Q: What is the starting design, and how does it sit on its target?

The target is a bacterial SMI1/KNR4 family protein: MPFPVDPDRIDTAERSLAFRFPPAWRRALQQRNGGEFVLNGEDWSIHPVWDDSDRKRAGRTANHVARETEQARKWHGFPAAAIALANNGHGDLLIVLPGSSSVCRWDHEEALIEEQGDLDPLTLADNDTDD

The binder is a 91-residue minibinder: SRERRERRRRMRQLKEAERRVAELSEELDDGVEPEEIAVRVYEAVGEYVEDERDARRTFYWLAMRYFGMPLDEAKEYYERVYRRYGFRPRR

Predicted complex (target, then binder):
């Protein structure tokens, strides 16, 4: 289970990306810096913010959002200004574009963008519990 | 639910495939030919990923991410390797 993170670390990530996270996303990161959630029937693995406050946190946040966004920007057809918030394990990304509060699904095979809607706290709080 | 369990199993398979391809990228010498890279990535992905569509899409992604193979080339090599070896679901 991911750890909470100091808001200063989120601020640092935002400055590095020249971007402000959607408010629901920022709150979720602060409470648990990473983890998984379900959106529109699909599991997403959250890219955390970098946290090197100790060795365990540095290891758990090595796939941080700034690094993953930098990597994604090398992919053909990835929108240059997009921030990669999460991945689905197939190479597709949950992205946010400048000036938008809603998130999009970016399909790495076709470079297609599908709007997914605004994030809300209940969706981001979803636990991986069997029914 | 069954759908949640299947999604989690699928995610686990994909993460295992990525881990193996990342290891492969550290093991192979810089001079390895693109077709051999494709065979190795294909084999690694097929070892962990049961669904053919998932395996194909994962191959494209991991060939680009870890070996710098452009998408058009990855698609072309995938088709060559697929025709030669066929898809073999993991255990």
């Amino acid at each position: 289970m991911p750890f909470p993170v100091d808001p200063d670390r989120i601020d640092t990530a935002e400055r590095s990306l020249a971007f402000r996270f959607p408010p629901a996303w920022r709150r979720a990161l602060q409470q648990r810096n990473g983890g998984e959630f379900v959106l529109n029937g699909e599991d997403w693995s959250i890219h955390p913010v970098w946290d090197d406050s100790d060795r365990k946190r540095a290891g758990r946040t090595a796939n941080h959002v700034a690094r993953e966004t930098e990597q994604a920007r090398k992919w053909h057809g990835f929108p240059a200004a997009a921030i990669a918030l999460a991945n689905n394990g197939h190479g597709d990304l949950l992205i946010v574009l400048p000036g938008s509060s809603s998130v999009c699904r970016w399909d790495h095979e076709e470079a297609l963008i599908e709007e997914q809607g605004d994030l809300d706290p209940l969706t981001l709080a979803d636990n991986d519990t069997d029914d | 639910s069954r759908e949640r369990r299947e999604r989690r199993r699928r995610m686990r398979q994909l993460k295992e495939a990525e881990r193996r391809v990342a290891e492969l990228s550290e093991e192979l010498d810089d001079g390895v030919e693109p077709e051999e890279i494709a065979v190795r990535v294909y084999e690694a992905v097929g070892e962990y990923v049961e669904d053919e569509r998932d395996a194909r899409r994962t191959f494209y992604w991991l060939a680009m991410r870890y070996f710098g193979m452009p998408l058009d080339e990855a698609k072309e090599y995938y088709e060559r390797v697929y025709r030669r070896y066929g898809f073999r679901p993991r255990r």

A: All structures and binding outcomes here are computed, not measured. The binder mainly uses helices 1 and 3. On helix 1, R7 and K15 form salt bridges with the target's D43 and E36, while M11 and L14 lie against target residues including N88, G89 and H90. On helix 3, R57 pairs with the target's D92, D107 and E109, W61 rests on its W75 and nearby loops, and R65 pairs with its E68.

Q: Taking that as the baseline, is D54I predicted to bind more strongly or more weakly?

A: Far more strongly. The binder's D54, on helix 3, only grazes the target's H90, whereas isoleucine packs against it. A nonpolar side chain probably suits the histidine ring better, and it removes a negative charge near an acidic surface. D54I joins the baseline.

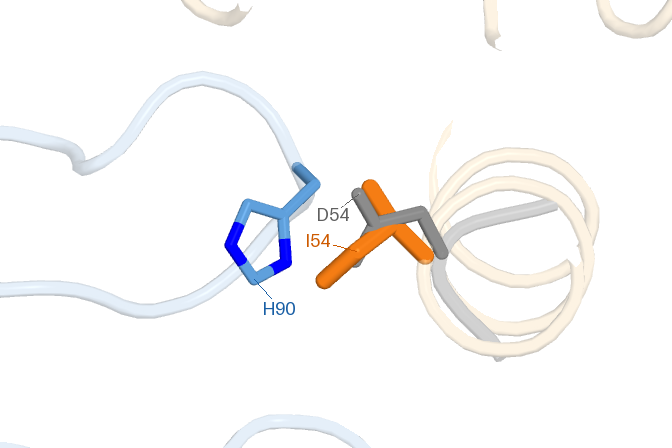
D54I beside the target's H90, with the old side chain in gray, the new one in orange and target residues in blue. These views use one predicted model apiece and draw its polar contacts as dashes; the text counts only contacts that most of the models share.

Q: Can L14F out-bind the baseline?

A: No, it is predicted to fall far short. On helix 1, L14 lies against the target's G89 and H90, and with phenylalanine there is no reliable bound model. The larger ring may be hard to accommodate in this particular design, but no new contacts are available to confirm that. L14 stays.

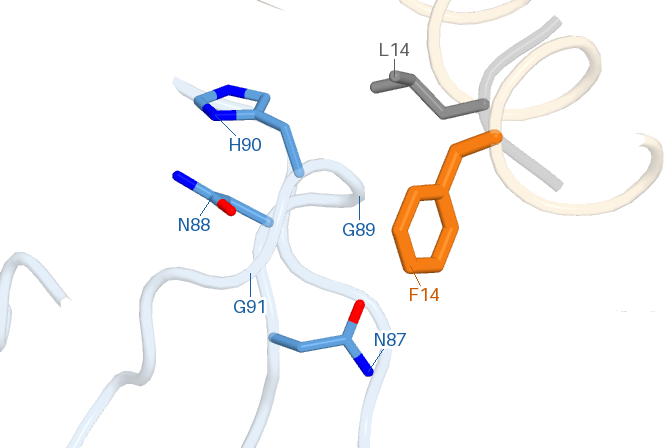
L14F by the target's N87 through G91.

Q: How does R8K rate: better, worse or equivalent?

A: Equivalent, by prediction. This helix 1 arginine forms a salt bridge with the target's D128, while lysine rests against D131 instead. Keeping a positive charge near the target's acidic tail may be enough. The baseline is unchanged.

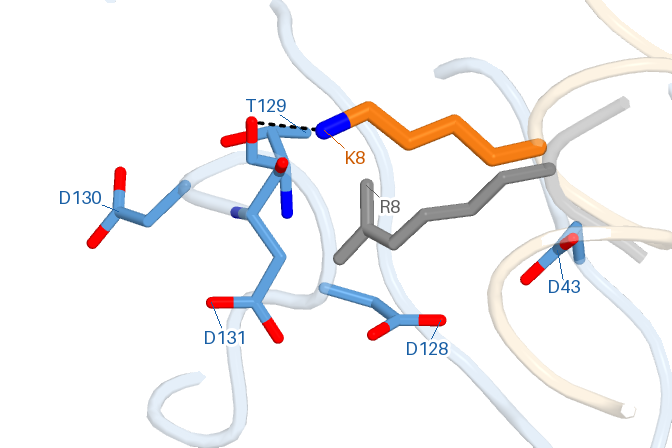
R8K with the target's D43 and D128 through D131.

Q: Do R4Q, W61R and L71F together make a stronger or weaker binder?

A: A far weaker one is predicted, with no dependable placement on the target. In the baseline, R4 on helix 1 touches the target's D128 and pairs with D131. W61 on helix 3 covers the target's W75, G89, H90 and G91, and L71 on helix 4 brushes its H108 and E109. Losing a broad aromatic surface is a plausible cause, but the swaps cannot be judged separately. None is kept.

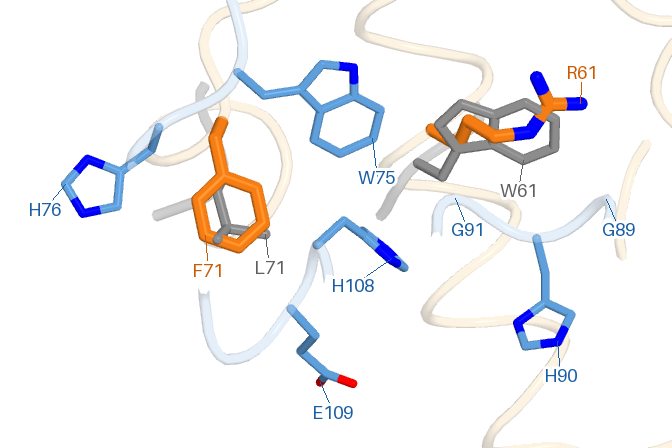
W61R and L71F near the target's W75, H90, H108 and E109.

Q: Can a design with L14F, K15W and R56K beat the baseline?

A: No, its predicted binding is far worse, and the model cannot settle on a complex. The swaps alter L14's contact with the target's G89 and H90, remove the charge K15 offers its E36, and shorten helix 3's R56, which pairs with its E109. L14F alone already does comparable damage on this baseline, so we learn little about the other two. All are dropped.

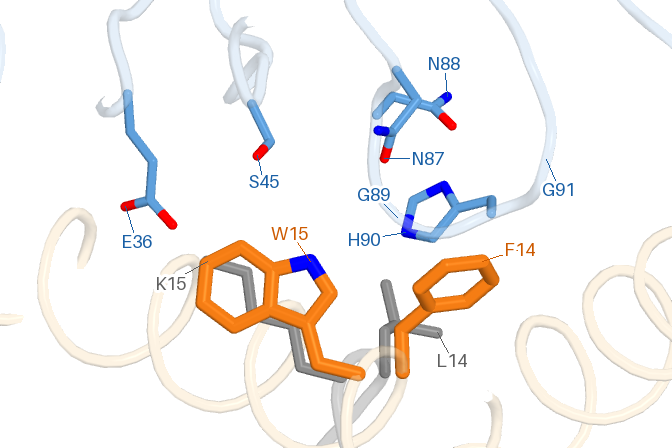
L14F and K15W near the target's E36, S45, G89 and H90.

Q: What is the verdict on R90G?

A: Predicted binding is about the same. Position 90 sits in a loop at the binder's end, and neither residue makes lasting contact with the target. Elsewhere, the binder's R8 gains a hydrogen bond to the target's D128 backbone and a salt bridge with D131, to no evident benefit. The baseline keeps R90.

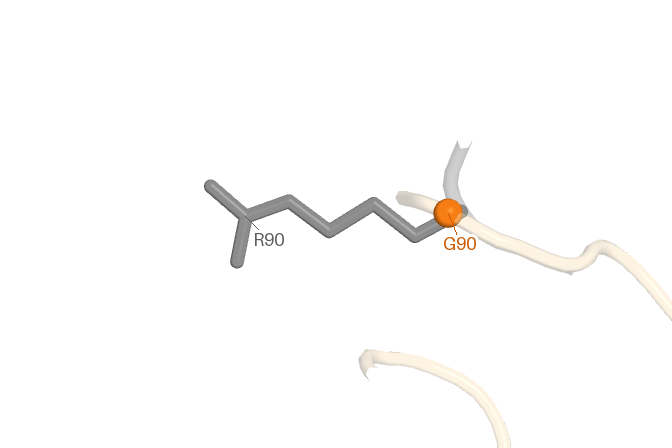
R90G, with no target residue close enough to be drawn.

Q: Is the combination of R8K, L14F and E18R stronger or weaker?

A: Stronger, the prediction says. All three lie on helix 1. K8 pairs with the target's E36 where R8 paired with D128, and F14 touches G89 where L14 touched both G89 and H90. E18 had no stable contact, but R18 lies against the target's N63 and forms a salt bridge with E68. The binder's M11 also gains the target's W44 and G89, and K15 hydrogen-bonds to S45, while R7 loses V38 and W61 loses G89 and H90.

Reversing the charge at 18 suits an acidic partner, and it is the only swap not already tried alone. Still, the three may depend on one another, since F14 is tolerated here after faring badly before. All three enter the baseline.

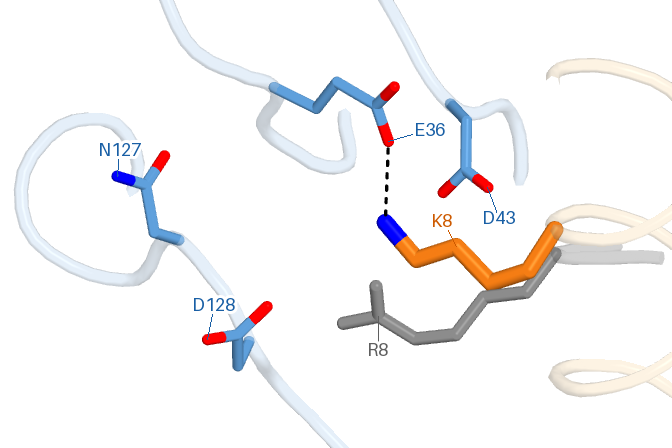
R8K, one of this design's swaps, with the target's E36, D43, N127 and D128.

Q: Can K8L, F14S and R18F together improve on that?

A: No, they are predicted to bind worse. L8 rests on the target's D43 but cannot keep the salt bridge to E36. S14 still touches the target's G89 and adds a hydrogen bond to H90, while F18 gives up N63 and E68. Elsewhere, the binder's R4 picks up the target's V38 and D43, but W61 loses its hydrogen bond to the G91 backbone. Removing positive charges opposite glutamates probably hurts, though no single swap can be blamed. The baseline stands.

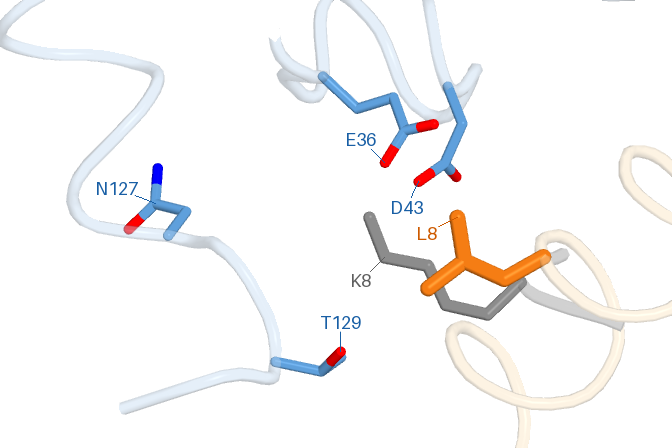
K8L, one of this design's swaps, with the target's E36, D43, N127 and T129.

Q: Is K75F better, worse or equivalent?

A: Far worse in the prediction, which yields no trustworthy complex. The binder's K75, on helix 4, hydrogen-bonds to the backbone of the target's E109. Phenylalanine cannot donate that bond and brings no positive charge to this acidic loop, which may explain the loss. K75 stays.

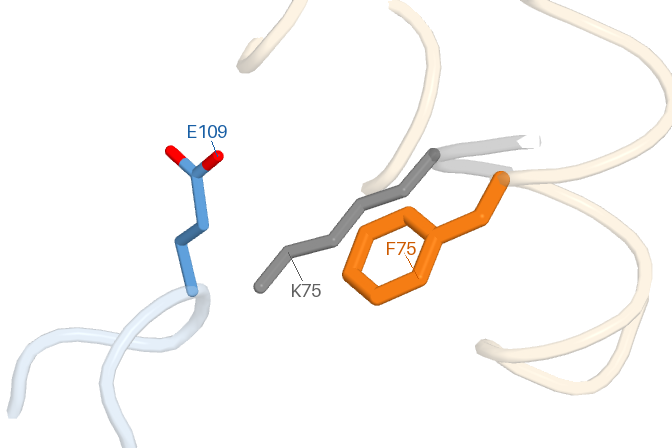
K75F beside the target's E109.

Q: Does R65M strengthen or weaken binding?

A: It is predicted to weaken it greatly. On helix 3, R65 pairs with the target's E68 and lies along Q71 and W75, despite the target's positive R67 nearby. Methionine only skims E68 and Q71. The binder's M11 also loses the target's D43 and W44, and W61 loses its bond to G91. A long side chain without the charged tip seems insufficient, so R65 remains.

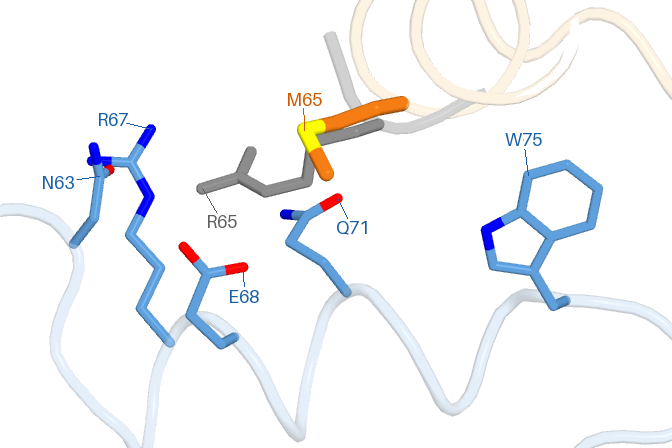
R65M among the target's N63, R67, E68, Q71 and W75.

Q: Can R65A outdo the baseline?

A: No, it is expected to fall far short, with no convincing bound model. Alanine offers neither the charge for the target's E68 nor the reach to Q71 and W75. Both replacements suggest that arginine's contacts outweigh any repulsion from the target's R67. It is kept.

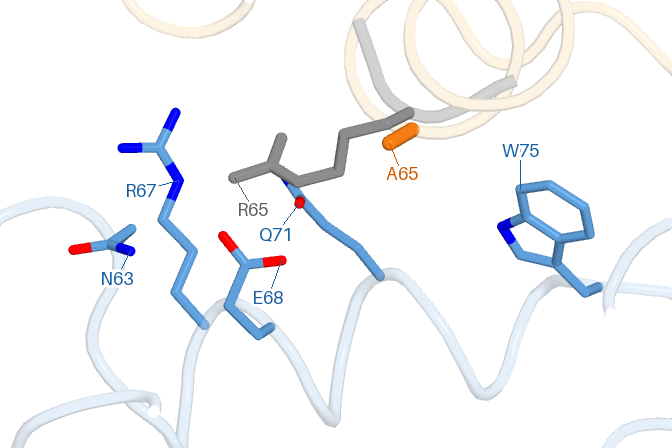
R65A with the target's N63, R67, E68, Q71 and W75.

Q: How does K15F compare?

A: It is predicted to be equivalent. On helix 1, K15 pairs with the target's E36 and hydrogen-bonds to S45, whereas phenylalanine simply rests on S45. That packing may offset the lost polar contacts, so not every salt bridge appears essential. The baseline retains K15.

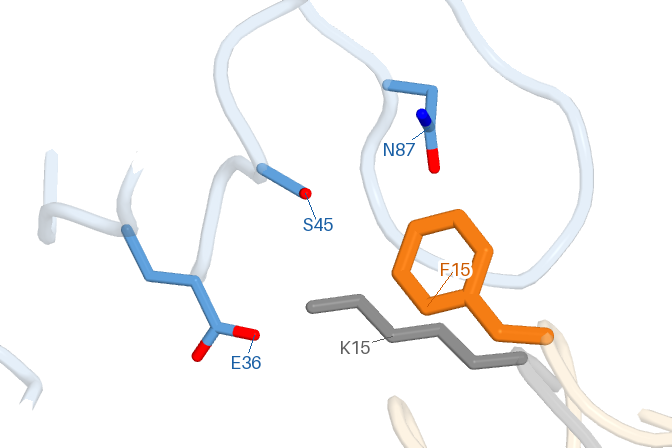
K15F near the target's E36, S45 and N87.

Q: Stronger or weaker with R57H?

A: Far weaker, as modelled, and no reliable complex emerges. R57 on helix 3 forms salt bridges with the target's D92, D107 and E109, and meets H108 through packing and a backbone hydrogen bond. Histidine is shorter and mostly neutral, so it probably cannot satisfy this acidic cluster. R57 stays.

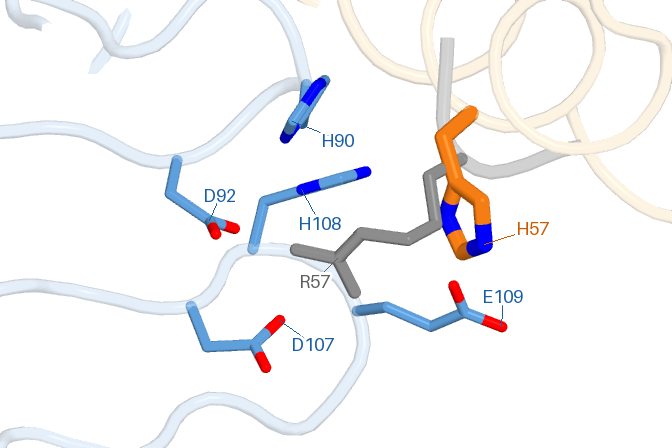
R57H facing the target's H90, D92, D107, H108 and E109.

Q: Can W61Y out-bind the baseline?

A: Yes, it is predicted to. Like tryptophan, tyrosine at this helix 3 position packs against the target's W75, G91 and H108, but it hydrogen-bonds to E68 in place of the G91 backbone. The binder's F14 gains the target's H90, while M64 loses H108. The likely advantage is keeping an aromatic ring while offering a hydroxyl to a carboxylate. W61Y is carried forward.

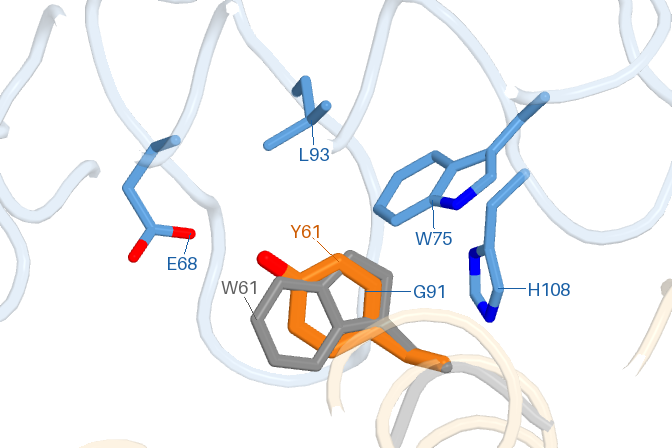
W61Y among the target's E68, W75, G91, L93 and H108.

Q: Is F14L better, worse or equivalent?

A: Equivalent, according to the prediction. Both side chains lie on the target's G89 and H90. With leucine, the binder's Y61 also reaches those residues and R18 regains its salt bridge with E68, while M11, K15 and R57 shed contacts with the target's G89, S45 and H90, respectively. The earlier penalty for phenylalanine thus seems to depend on the surrounding residues. F14 stays.

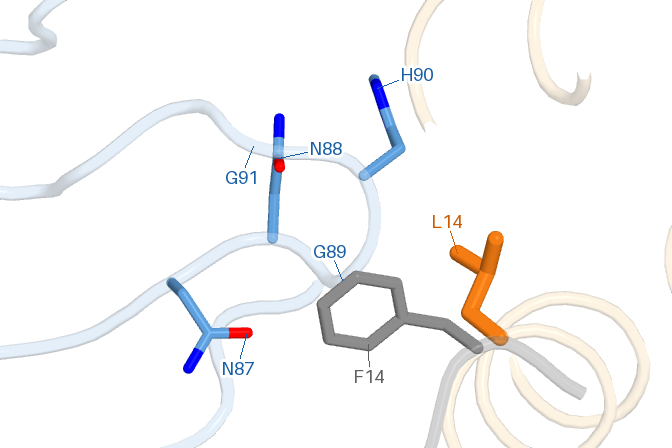
F14L by the target's N87 through G91.

Q: Does R7E make binding stronger or weaker?

A: Neither, it is predicted to be about on par. On helix 1, R7 packs against the target's D43 and forms a salt bridge with it. Glutamate keeps the packing but puts like charges together. The binder's K8 also loses the target's E36, while M64 regains H108. The contacts do not explain why this costs so little. R7 is retained.

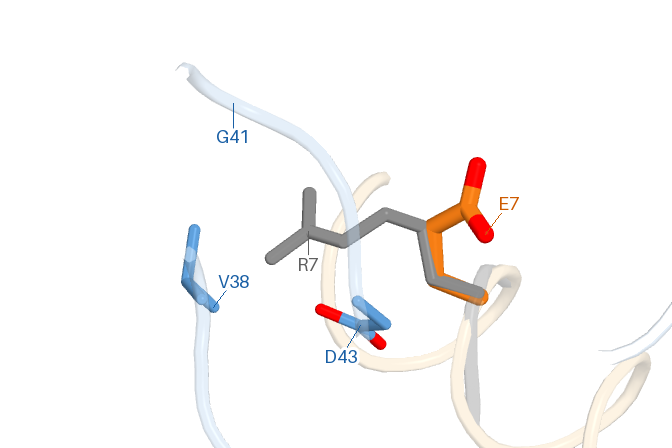
R7E near the target's V38, G41 and D43.

Q: Which design is best overall?

A: The one carrying R8K, L14F, E18R, D54I and W61Y. It is predicted to bind far better than the start, with a confidently modelled interface.

Its sequence is: SRERRERKRRMRQFKEARRRVAELSEELDDGVEPEEIAVRVYEAVGEYVEDERIARRTFYYLAMRYFGMPLDEAKEYYERVYRRYGFRPRR

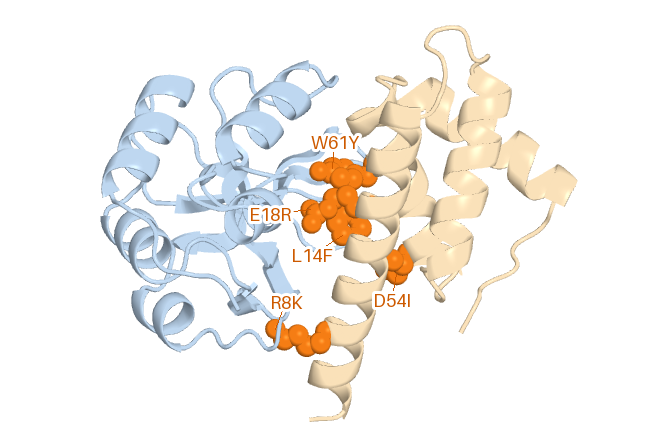
The final complex, with the target in pale blue, the binder in pale orange and side chains that differ from the start as orange spheres.

Q: What does this target want from a binder?

A: The predictions favor positive side chains at particular sites: R57 in the target's D92, D107 and E109 cluster, R65 against its E68, Q71 and W75, and K75 at its E109 backbone. They favor an aromatic at binder position 61, with tyrosine ahead of tryptophan, and isoleucine over aspartate at 54, although I54 is not among the final model's contacts.

On helix 1, M11 lies against the target's D43 to S45, N88 and G89, though it is never varied. Position 14 accepts leucine or phenylalanine once K8, R18 and Y61 are present, and K8 and R18 have support only as part of a group. Positions 7, 15 and 90 tolerate the single swaps tried. The predictions argue against removing the charge at 57, 65 or 75, and against assuming that a swap behaves the same way in every design.